Q: The target is a ferritin-like domain-containing protein from bacteria.
Target sequence: MPAVTPKPVKTSDEAEDMLRFDLENEKETIRNYRRRIKQADELNEFALGEDLREILRDEQDHLNALATALGIDTPDPGIAD
Starting nanobody, numbered straight through from its first residue: QVKLQESGGGLVQPGESLTLSCAVSVRDSPPEGTGWYRQAPGKQREMVASITLLGNTRYLDSVKGRFTVSRDNTKNTVKLQMNSLKPEDTAIYYCNAIIIVGNELVVYWGQGTQVTVSS

The two are predicted to dock like this:
Amino acid sequence: MPAVTPKPVKTSDEAEDMLRFDLENEKETIRNYRRRIKQADELNEFALGEDLREILRDEQDHLNALATALGIDTPDPGIAD
Amino acid sequence: QVKLQESGGGLVQPGESLTLSCAVSVRDSPPEGTGWYRQAPGKQREMVASITLLGNTRYLDSVKGRFTVSRDNTKNTVKLQMNSLKPEDTAIYYCNAIIIVGNELVVYWGQGTQVTVSS
Repeated sequence: MPAVTPKPVKTSDEAEDMLRFDLENEKETIRNYRRRIKQADELNEFALGEDLREILRDEQDHLNALATALGIDTPDPGIAD
Repeated sequence: QVKLQESGGGLVQPGESLTLSCAVSVRDSPPEGTGWYRQAPGKQREMVASITLLGNTRYLDSVKGRFTVSRDNTKNTVKLQMNSLKPEDTAIYYCNAIIIVGNELVVYWGQGTQVTVSS
């Protein structure tokens, strides 16, 4: 059976597109956690608020890593409505 | 539809124990947070104990060491073990559940169960 030429790997454009998709998903995730933290505080649900803050810190680290991989400054996700 | 049902209340003597149970009927995901609140006559409702989906707990200072909250995520039940009960623990005990609905937290309450510790 003849050797099969490997399918060309699409360039850094495909990788960048995937990173930008992940970045936008991460921004939305962070907005949701920020809103839920605000809600938990308003409810005086401080144990839940502590858990949500721990998760948010991890998600913000992930956003920083994605921005670094893209060579951009880390964007501010804001708070989802 | 989310429903909460408390059980296990009653009349006890000082120093005795009770176990409260709360069954949480949910369709999809388990609650993010659950807990027990109490309200004595003429007083504001106060948090007694809470436990999150991740197992983080919090207690009212006056019950620490006497009360233990736990949850079983497979059965969606929350329990409050109340040891060394005192007359000041007399109250209606309510459970709550905090559930993600859409992108927001929504709080649901049970009907309450009476705990009376005789003086």
Every structure and binding outcome discussed here is computed; none has been measured. The starting nanobody is the first baseline. If we introduced N103Q, in CDR3, should we expect the binder to improve?

A: No, the prediction shows no meaningful change, so the baseline stays as it is. N103 lies against the target's N32, and its backbone hydrogen-bonds to the target's R36. Q103 keeps both contacts and adds a side-chain hydrogen bond to the target's R35. The two side chains carry the same amide group, which probably explains why so little shifts. The extra bond brings no predicted gain.

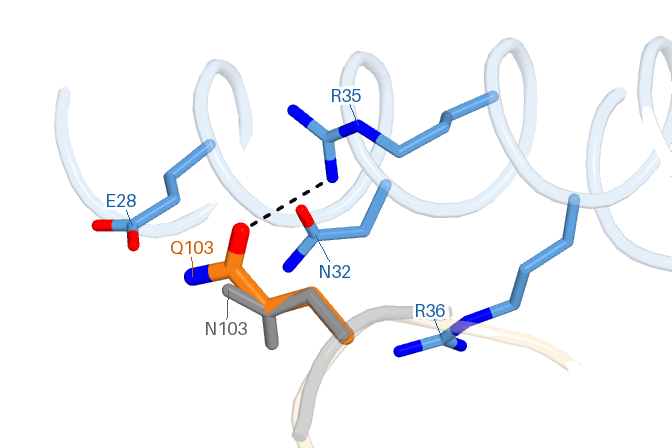
N103Q beside the target's N32, R35 and R36, with the old side chain in gray, the new one in orange and the target's residues in blue. Throughout, dashed lines are the polar contacts of just the one model drawn; the discussion ignores those that don't recur across predictions.

Q: Does N96S, also in CDR3, hurt the binder's binding?

A: Yes, it is predicted to weaken binding, and the baseline keeps N96. That residue has only a marginal contact with the target's E45, and S96 has no lasting one. The likely reason is that serine's smaller side chain gives up what little contact there was. Elsewhere the binder's E104 gains a salt bridge with the target's R35, which ought to help, so the contacts don't fully account for the decline.

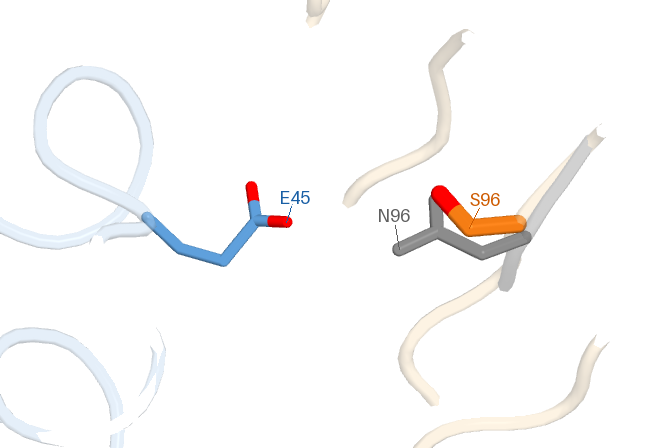
N96S, shown with the target's E45.

Q: True or false: the I100L variant, changed in CDR3, binds the target less tightly than the baseline does.

A: False; binding is predicted to be roughly equal, and the baseline still carries I100. Both side chains rest against the target's R36. Isoleucine and leucine are equally large and equally greasy, which probably explains the near tie. The neighboring N103 loses its backbone hydrogen bond to R36 in this model, yet the overall prediction hardly moves.

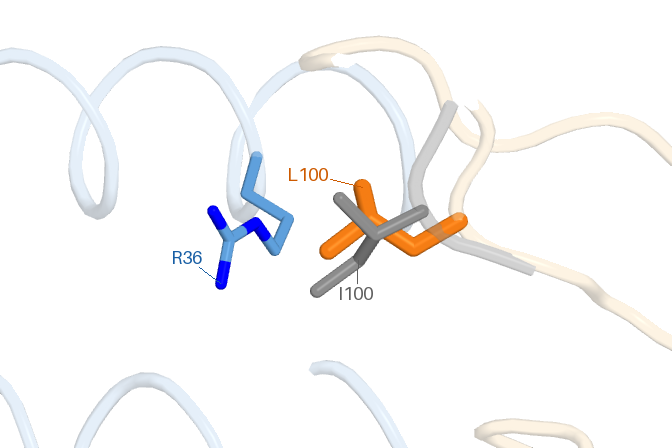
I100L against the target's R36.

Q: What's the binding verdict on N56R/N103Q/E104N, one replacement in CDR2 and two in CDR3?

A: Favorable: stronger binding is predicted, and all three replacements enter the baseline. N56 touches the target's A47 and hydrogen-bonds to its backbone, as well as to E50 and D51. R56 instead forms salt bridges with E50, D51 and E54 while still touching A47 and E50. A positive side chain facing three acids is a plausible source of the gain.

Q103 keeps the contacts N103 had, and N104 adds a hydrogen bond to the target's Q39, which E104 only touched. G102 also gains a backbone hydrogen bond to R36. N103Q made no real difference by itself in the starting design, but nothing separates N56R from E104N, so the credit stays shared.

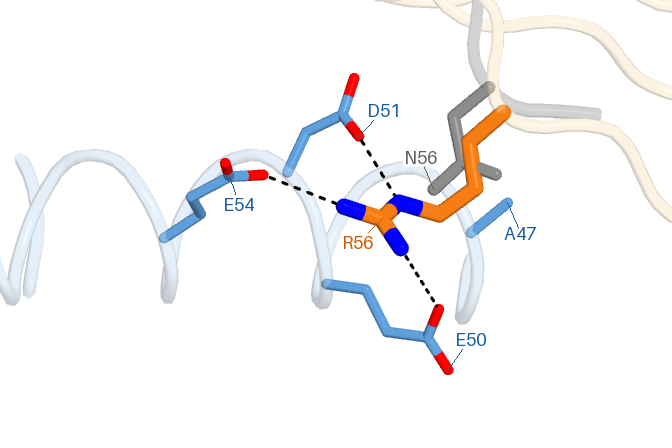
N56R near the target's A47, E50, D51 and E54.

Q: Is T52V/R58K/N96H, with two replacements in CDR2 and one in CDR3, an upgrade over the baseline for binding?

A: No, it's a downgrade, and a large one by prediction, so none of the three is kept. T52 touches the target's A47, L48 and D51 and hydrogen-bonds to D51. V52 keeps only A47 and L48, probably because valine's side chain cannot hydrogen-bond. R58 rests on A47, whereas K58 finds no stable partner.

H96 does gain a hydrogen bond to the target's E45, but the binder's Y37 loses its own bond to that residue. The backbone bond from G102 to R36 goes too, as does Q103's contact with N32. New contacts from the binder's L54 to E54 and I55, and from its E32 to L48, don't make up the difference. The three effects can't be separated.

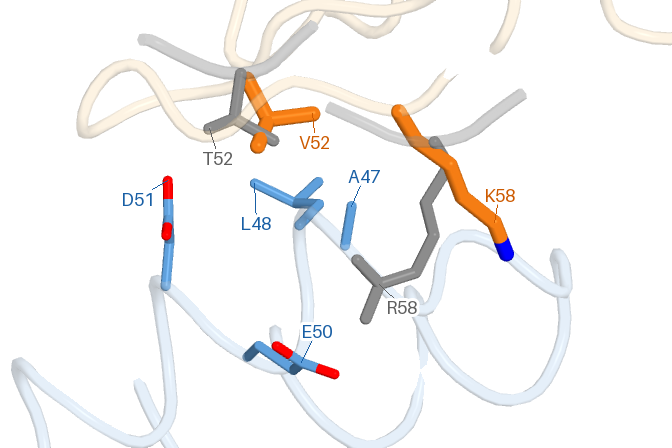
T52V and R58K near the target's A47, L48, E50 and D51.

Q: If we introduced I98S, in CDR3, should we expect the binder to improve?

A: No, expect a steep decline; the baseline keeps I98. That side chain sits against the target's E45 and L48. With S98 the model cannot place the complex reliably, so the new contacts can't be read. Serine is small and polar, and the likely cost is the greasy contact that isoleucine makes with L48.

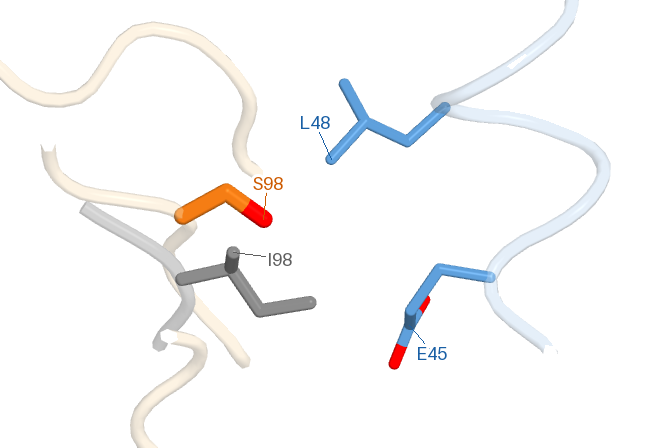
I98S beside the target's E45 and L48.

Q: Does L54F, in CDR2, hurt the binder's binding?

A: No, it is predicted to help, and F54 joins the baseline. L54 touches the target's D51 and hydrogen-bonds to it through its backbone. F54 keeps both contacts and also reaches E54 and I55. The gain plausibly comes from the larger aromatic ring covering more of the target's surface.

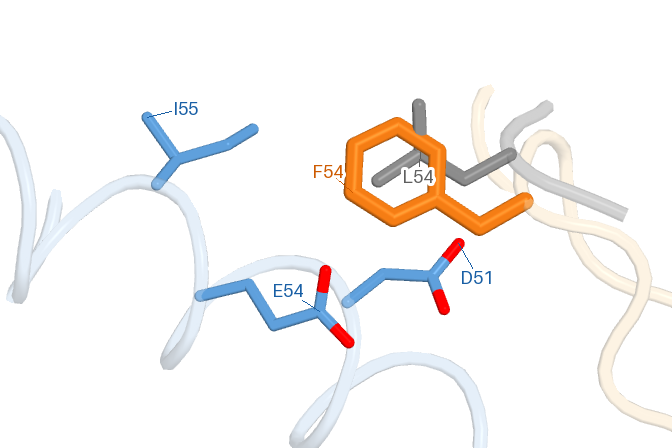
L54F over the target's D51, E54 and I55.

Q: True or false: the L53I variant, changed right beside F54 in CDR2, binds the target less tightly than the baseline does.

A: True, it is modelled as binding much less tightly, so L53 stays. The residue itself offers little explanation: L53 only grazes the target's D51, and I53 has no lasting contact. The larger losses are nearby and beyond. F54 gives up its backbone bond to D51 and its contact with E54, and Q103 loses its backbone bond to R36. The binder's E32 gains a contact with L48. Leucine and isoleucine match in size and greasiness, so the harm may come through those neighbors, though the contacts don't show how.

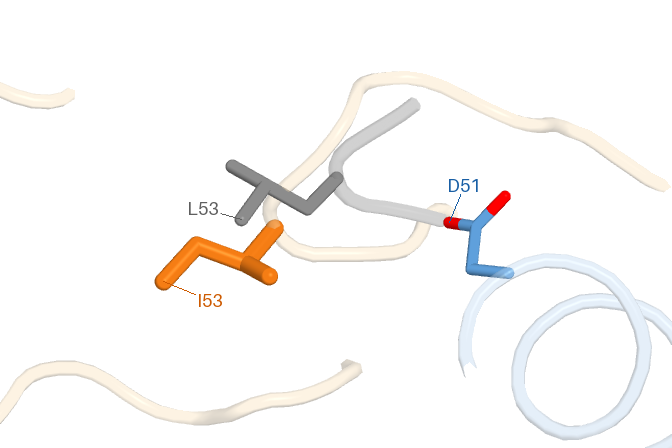
L53I near the target's D51.

Q: What's the binding verdict on R58Q, in CDR2?

A: Favorable: stronger binding is predicted, and Q58 enters the baseline. R58 hydrogen-bonds to the backbone of the target's N44 and rests on A47. The side chain of Q58 hydrogen-bonds to the backbones of N44, F46 and A47, and it lies against F46. The binder's M47 also picks up a contact with E45. A neutral amide probably suits this stretch of exposed backbone better than a charged side chain does.

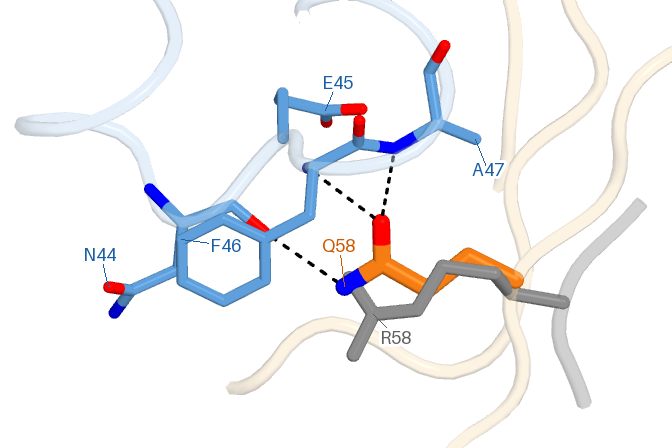
R58Q along the target's N44, E45, F46 and A47.

Q: Is Q58L, at that same CDR2 position, an upgrade over the baseline for binding?

A: No, it's a predicted downgrade, and Q58 remains. L58 loses all three hydrogen bonds to the target's backbone and has only slight contact with F46 and A47. Leucine's side chain cannot hydrogen-bond, which likely accounts for much of the decline. Other contacts fade as well: M47 leaves E45, and F54 loses its backbone bond to D51 and its contact with E54. A new contact between the binder's E32 and the target's L48 doesn't compensate.

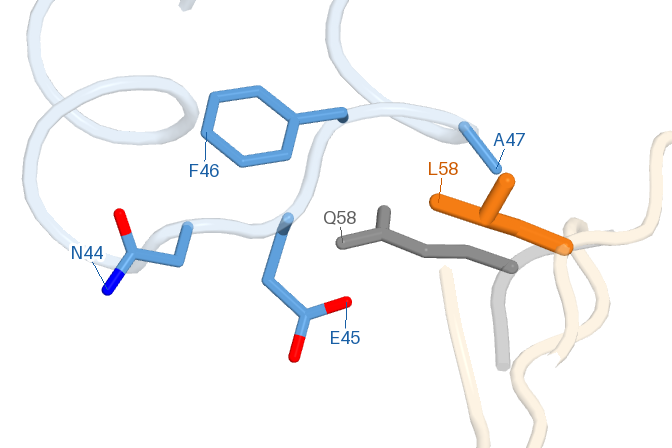
Q58L along the target's N44, E45, F46 and A47.

Q: If we introduced L105Q, in CDR3, should we expect the binder to improve?

A: No, expect a large decline; L105 stays in the baseline. Its side chain covers the target's R36, Q39 and A40, while its backbone hydrogen-bonds to Q39. Q105 keeps that backbone bond and adds a side-chain bond to the backbone of R36, but it no longer covers Q39 or A40. The likely problem is a polar side chain where a greasy one had been buried against the helix.

The binder's E32 gains a salt bridge with R36, but G102 loses its backbone bond to that residue, and F54 loses its backbone bond to D51 and its contact with E54.

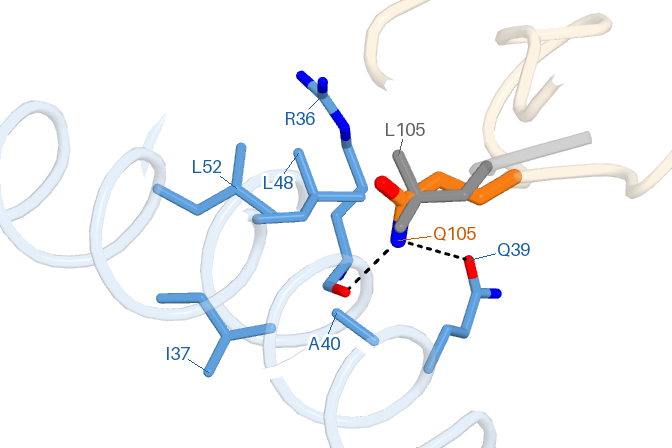
L105Q near the target's R36, Q39 and A40.

Q: Does S50I/I100N/L105M, with one replacement in CDR2 and two in CDR3, hurt the binder's binding?

A: Yes, it is predicted to hurt binding badly, and the baseline is unchanged. S50 hydrogen-bonds to the target's E45, I100 rests on R36, and L105 covers R36, Q39 and A40. The model settles on no dependable arrangement for the variant, so what replaces those contacts is unknown. One likely loss is the bond to E45, since isoleucine's side chain cannot make it. How much each replacement contributes can't be told.

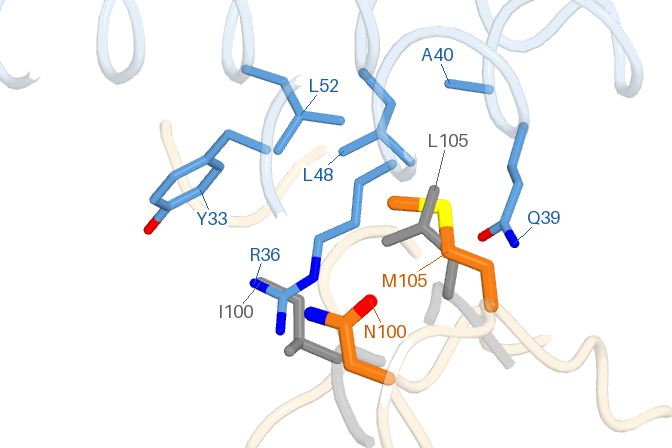
I100N and L105M near the target's R36, Q39 and A40.

Q: True or false: the G33A variant, changed in CDR1, binds the target less tightly than the baseline does.

A: False; binding is predicted to be roughly equal, and G33 is retained. G33 only brushes the target's L48, while A33 makes a firmer contact with it. Alanine adds just one small methyl group, which is probably too little to shift the overall prediction.

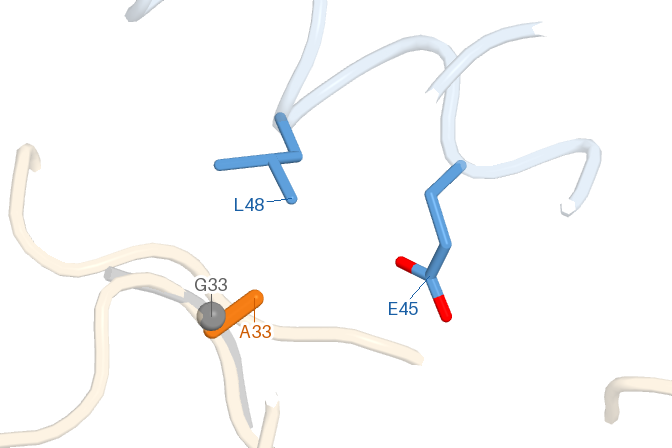
G33A beside the target's E45 and L48.

Q: What's the binding verdict on I98L/N104K/L105R, all in CDR3?

A: Unfavorable: much weaker binding is predicted, and none of the three is adopted. In the baseline I98 sits on the target's E45 and L48, N104 hydrogen-bonds to R35 and Q39, and L105 covers R36, Q39 and A40. The variant's placement is too uncertain to show what its new side chains touch. A plausible cause is charge, because K104 and R105 would bring two positive groups close to the target's own R35 and R36. The part played by I98L stays unknown.

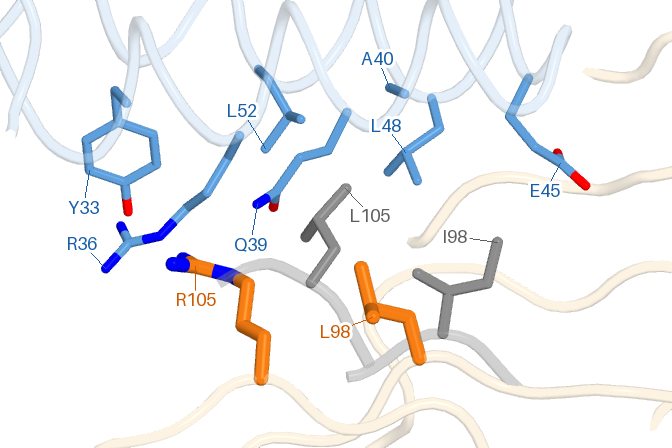
I98L and L105R, laid onto the earlier design's pose, near the target's R36, Q39, E45 and L48.

Q: Is N104F, in CDR3, an upgrade over the baseline for binding?

A: No, it's a sideways move by prediction, and N104 stays. N104 hydrogen-bonds to the target's R35 and Q39 and touches Q39. F104 gives up the bonds but lies against both residues. The broad contact of an aromatic ring may roughly offset the lost polar ones. The binder's V107 also loses its contact with L43, without a clear predicted penalty.

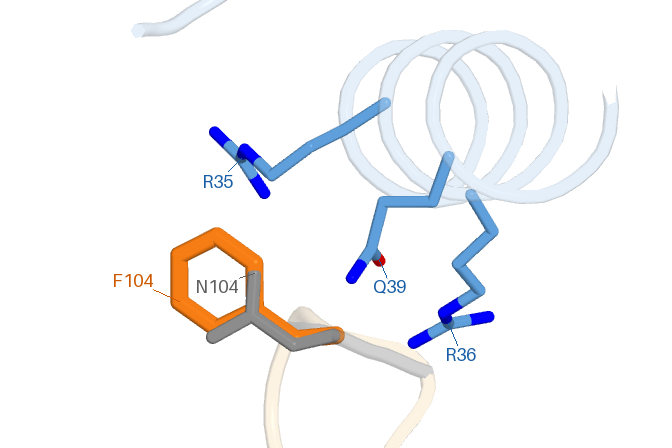
N104F beside the target's R35, R36 and Q39.

Q: If we introduced T52N/Q58N/G102P, with two replacements in CDR2 and one in CDR3, should we expect the binder to improve?

A: No, expect a severe decline; the baseline keeps all three original residues. T52 hydrogen-bonds to the target's D51, Q58 bonds to the backbones of N44, F46 and A47, and G102 makes a backbone bond to R36. No trustworthy placement emerges for the variant, so the fate of each contact is unclear. Asparagine is shorter than glutamine, so N58 may not reach all the backbone that Q58 does. The blame can't be divided among the three.

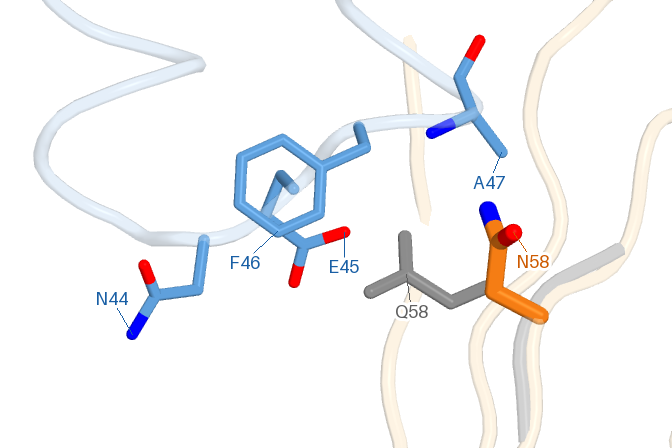
Q58N, laid onto the earlier design's pose, near the target's N44, E45, F46 and A47.

Q: Does L105G, in CDR3, hurt the binder's binding?

A: Yes, it is predicted to hurt binding severely, and L105 stays. Glycine has no side chain to cover the target's R36, Q39 and A40, and losing that greasy contact is the likely cause. The model finds no reliable pose for the variant, so even the backbone bond to Q39 can't be confirmed.

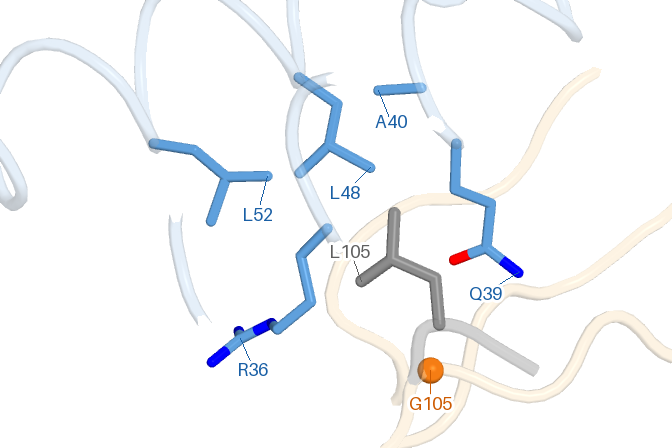
L105G near the target's R36, Q39 and A40.

Q: Which design comes out best overall?

A: The baseline that took shape with R58Q. It differs from the starting nanobody by L54F/N56R/R58Q/N103Q/E104N and is predicted to bind far better. Its modelled interface is confident, though whether it binds in reality remains unknown.
Best design: QVKLQESGGGLVQPGESLTLSCAVSVRDSPPEGTGWYRQAPGKQREMVASITLFGRTQYLDSVKGRFTVSRDNTKNTVKLQMNSLKPEDTAIYYCNAIIIVGQNLVVYWGQGTQVTVSS

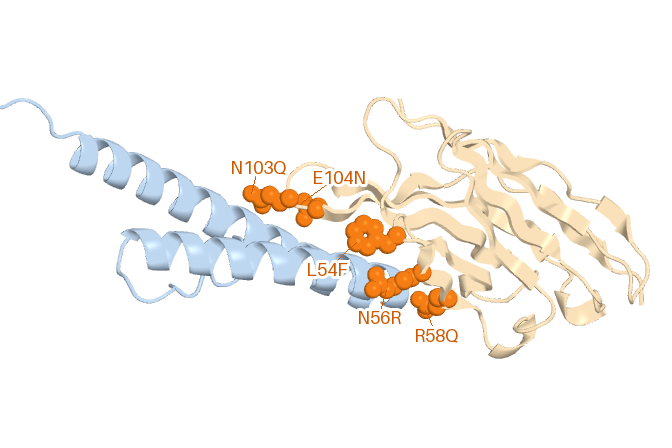
The whole complex, with the target in pale blue, the binder in pale orange and the side chains that differ from the start as orange spheres.

Q: What does this target want from a binder?

A: The predictions favor a greasy CDR3 contact combined with a CDR2 that matches the target's acids and exposed backbone. In CDR3, L105 is the clearest anchor, against the target's R36, Q39 and A40. Glutamine or glycine there is costly even alone, and methionine and arginine appear only in combinations that fail. I98 should also stay greasy: serine is costly, and leucine is untested by itself. Position 100 accepts isoleucine or leucine against R36.

In CDR2, a large aromatic at 54 is favored over D51, E54 and I55. Arginine at 56 suits the acids E50, D51 and E54, though its benefit was never isolated. Glutamine at 58 is preferred over arginine or leucine because it bonds to the backbone of N44, F46 and A47. T52 is best left alone, since both combinations that changed it did badly, and so is L53, even though it hardly touches the target.

Some positions are more forgiving. Asparagine and glutamine look equivalent at 103, asparagine and phenylalanine at 104, and glycine and alanine at 33. N96 is better kept than changed to serine.

What the predictions warn against is polar or missing side chains at the greasy anchors, a greasy side chain at 58 and, more tentatively, added positive charge near R35 and R36.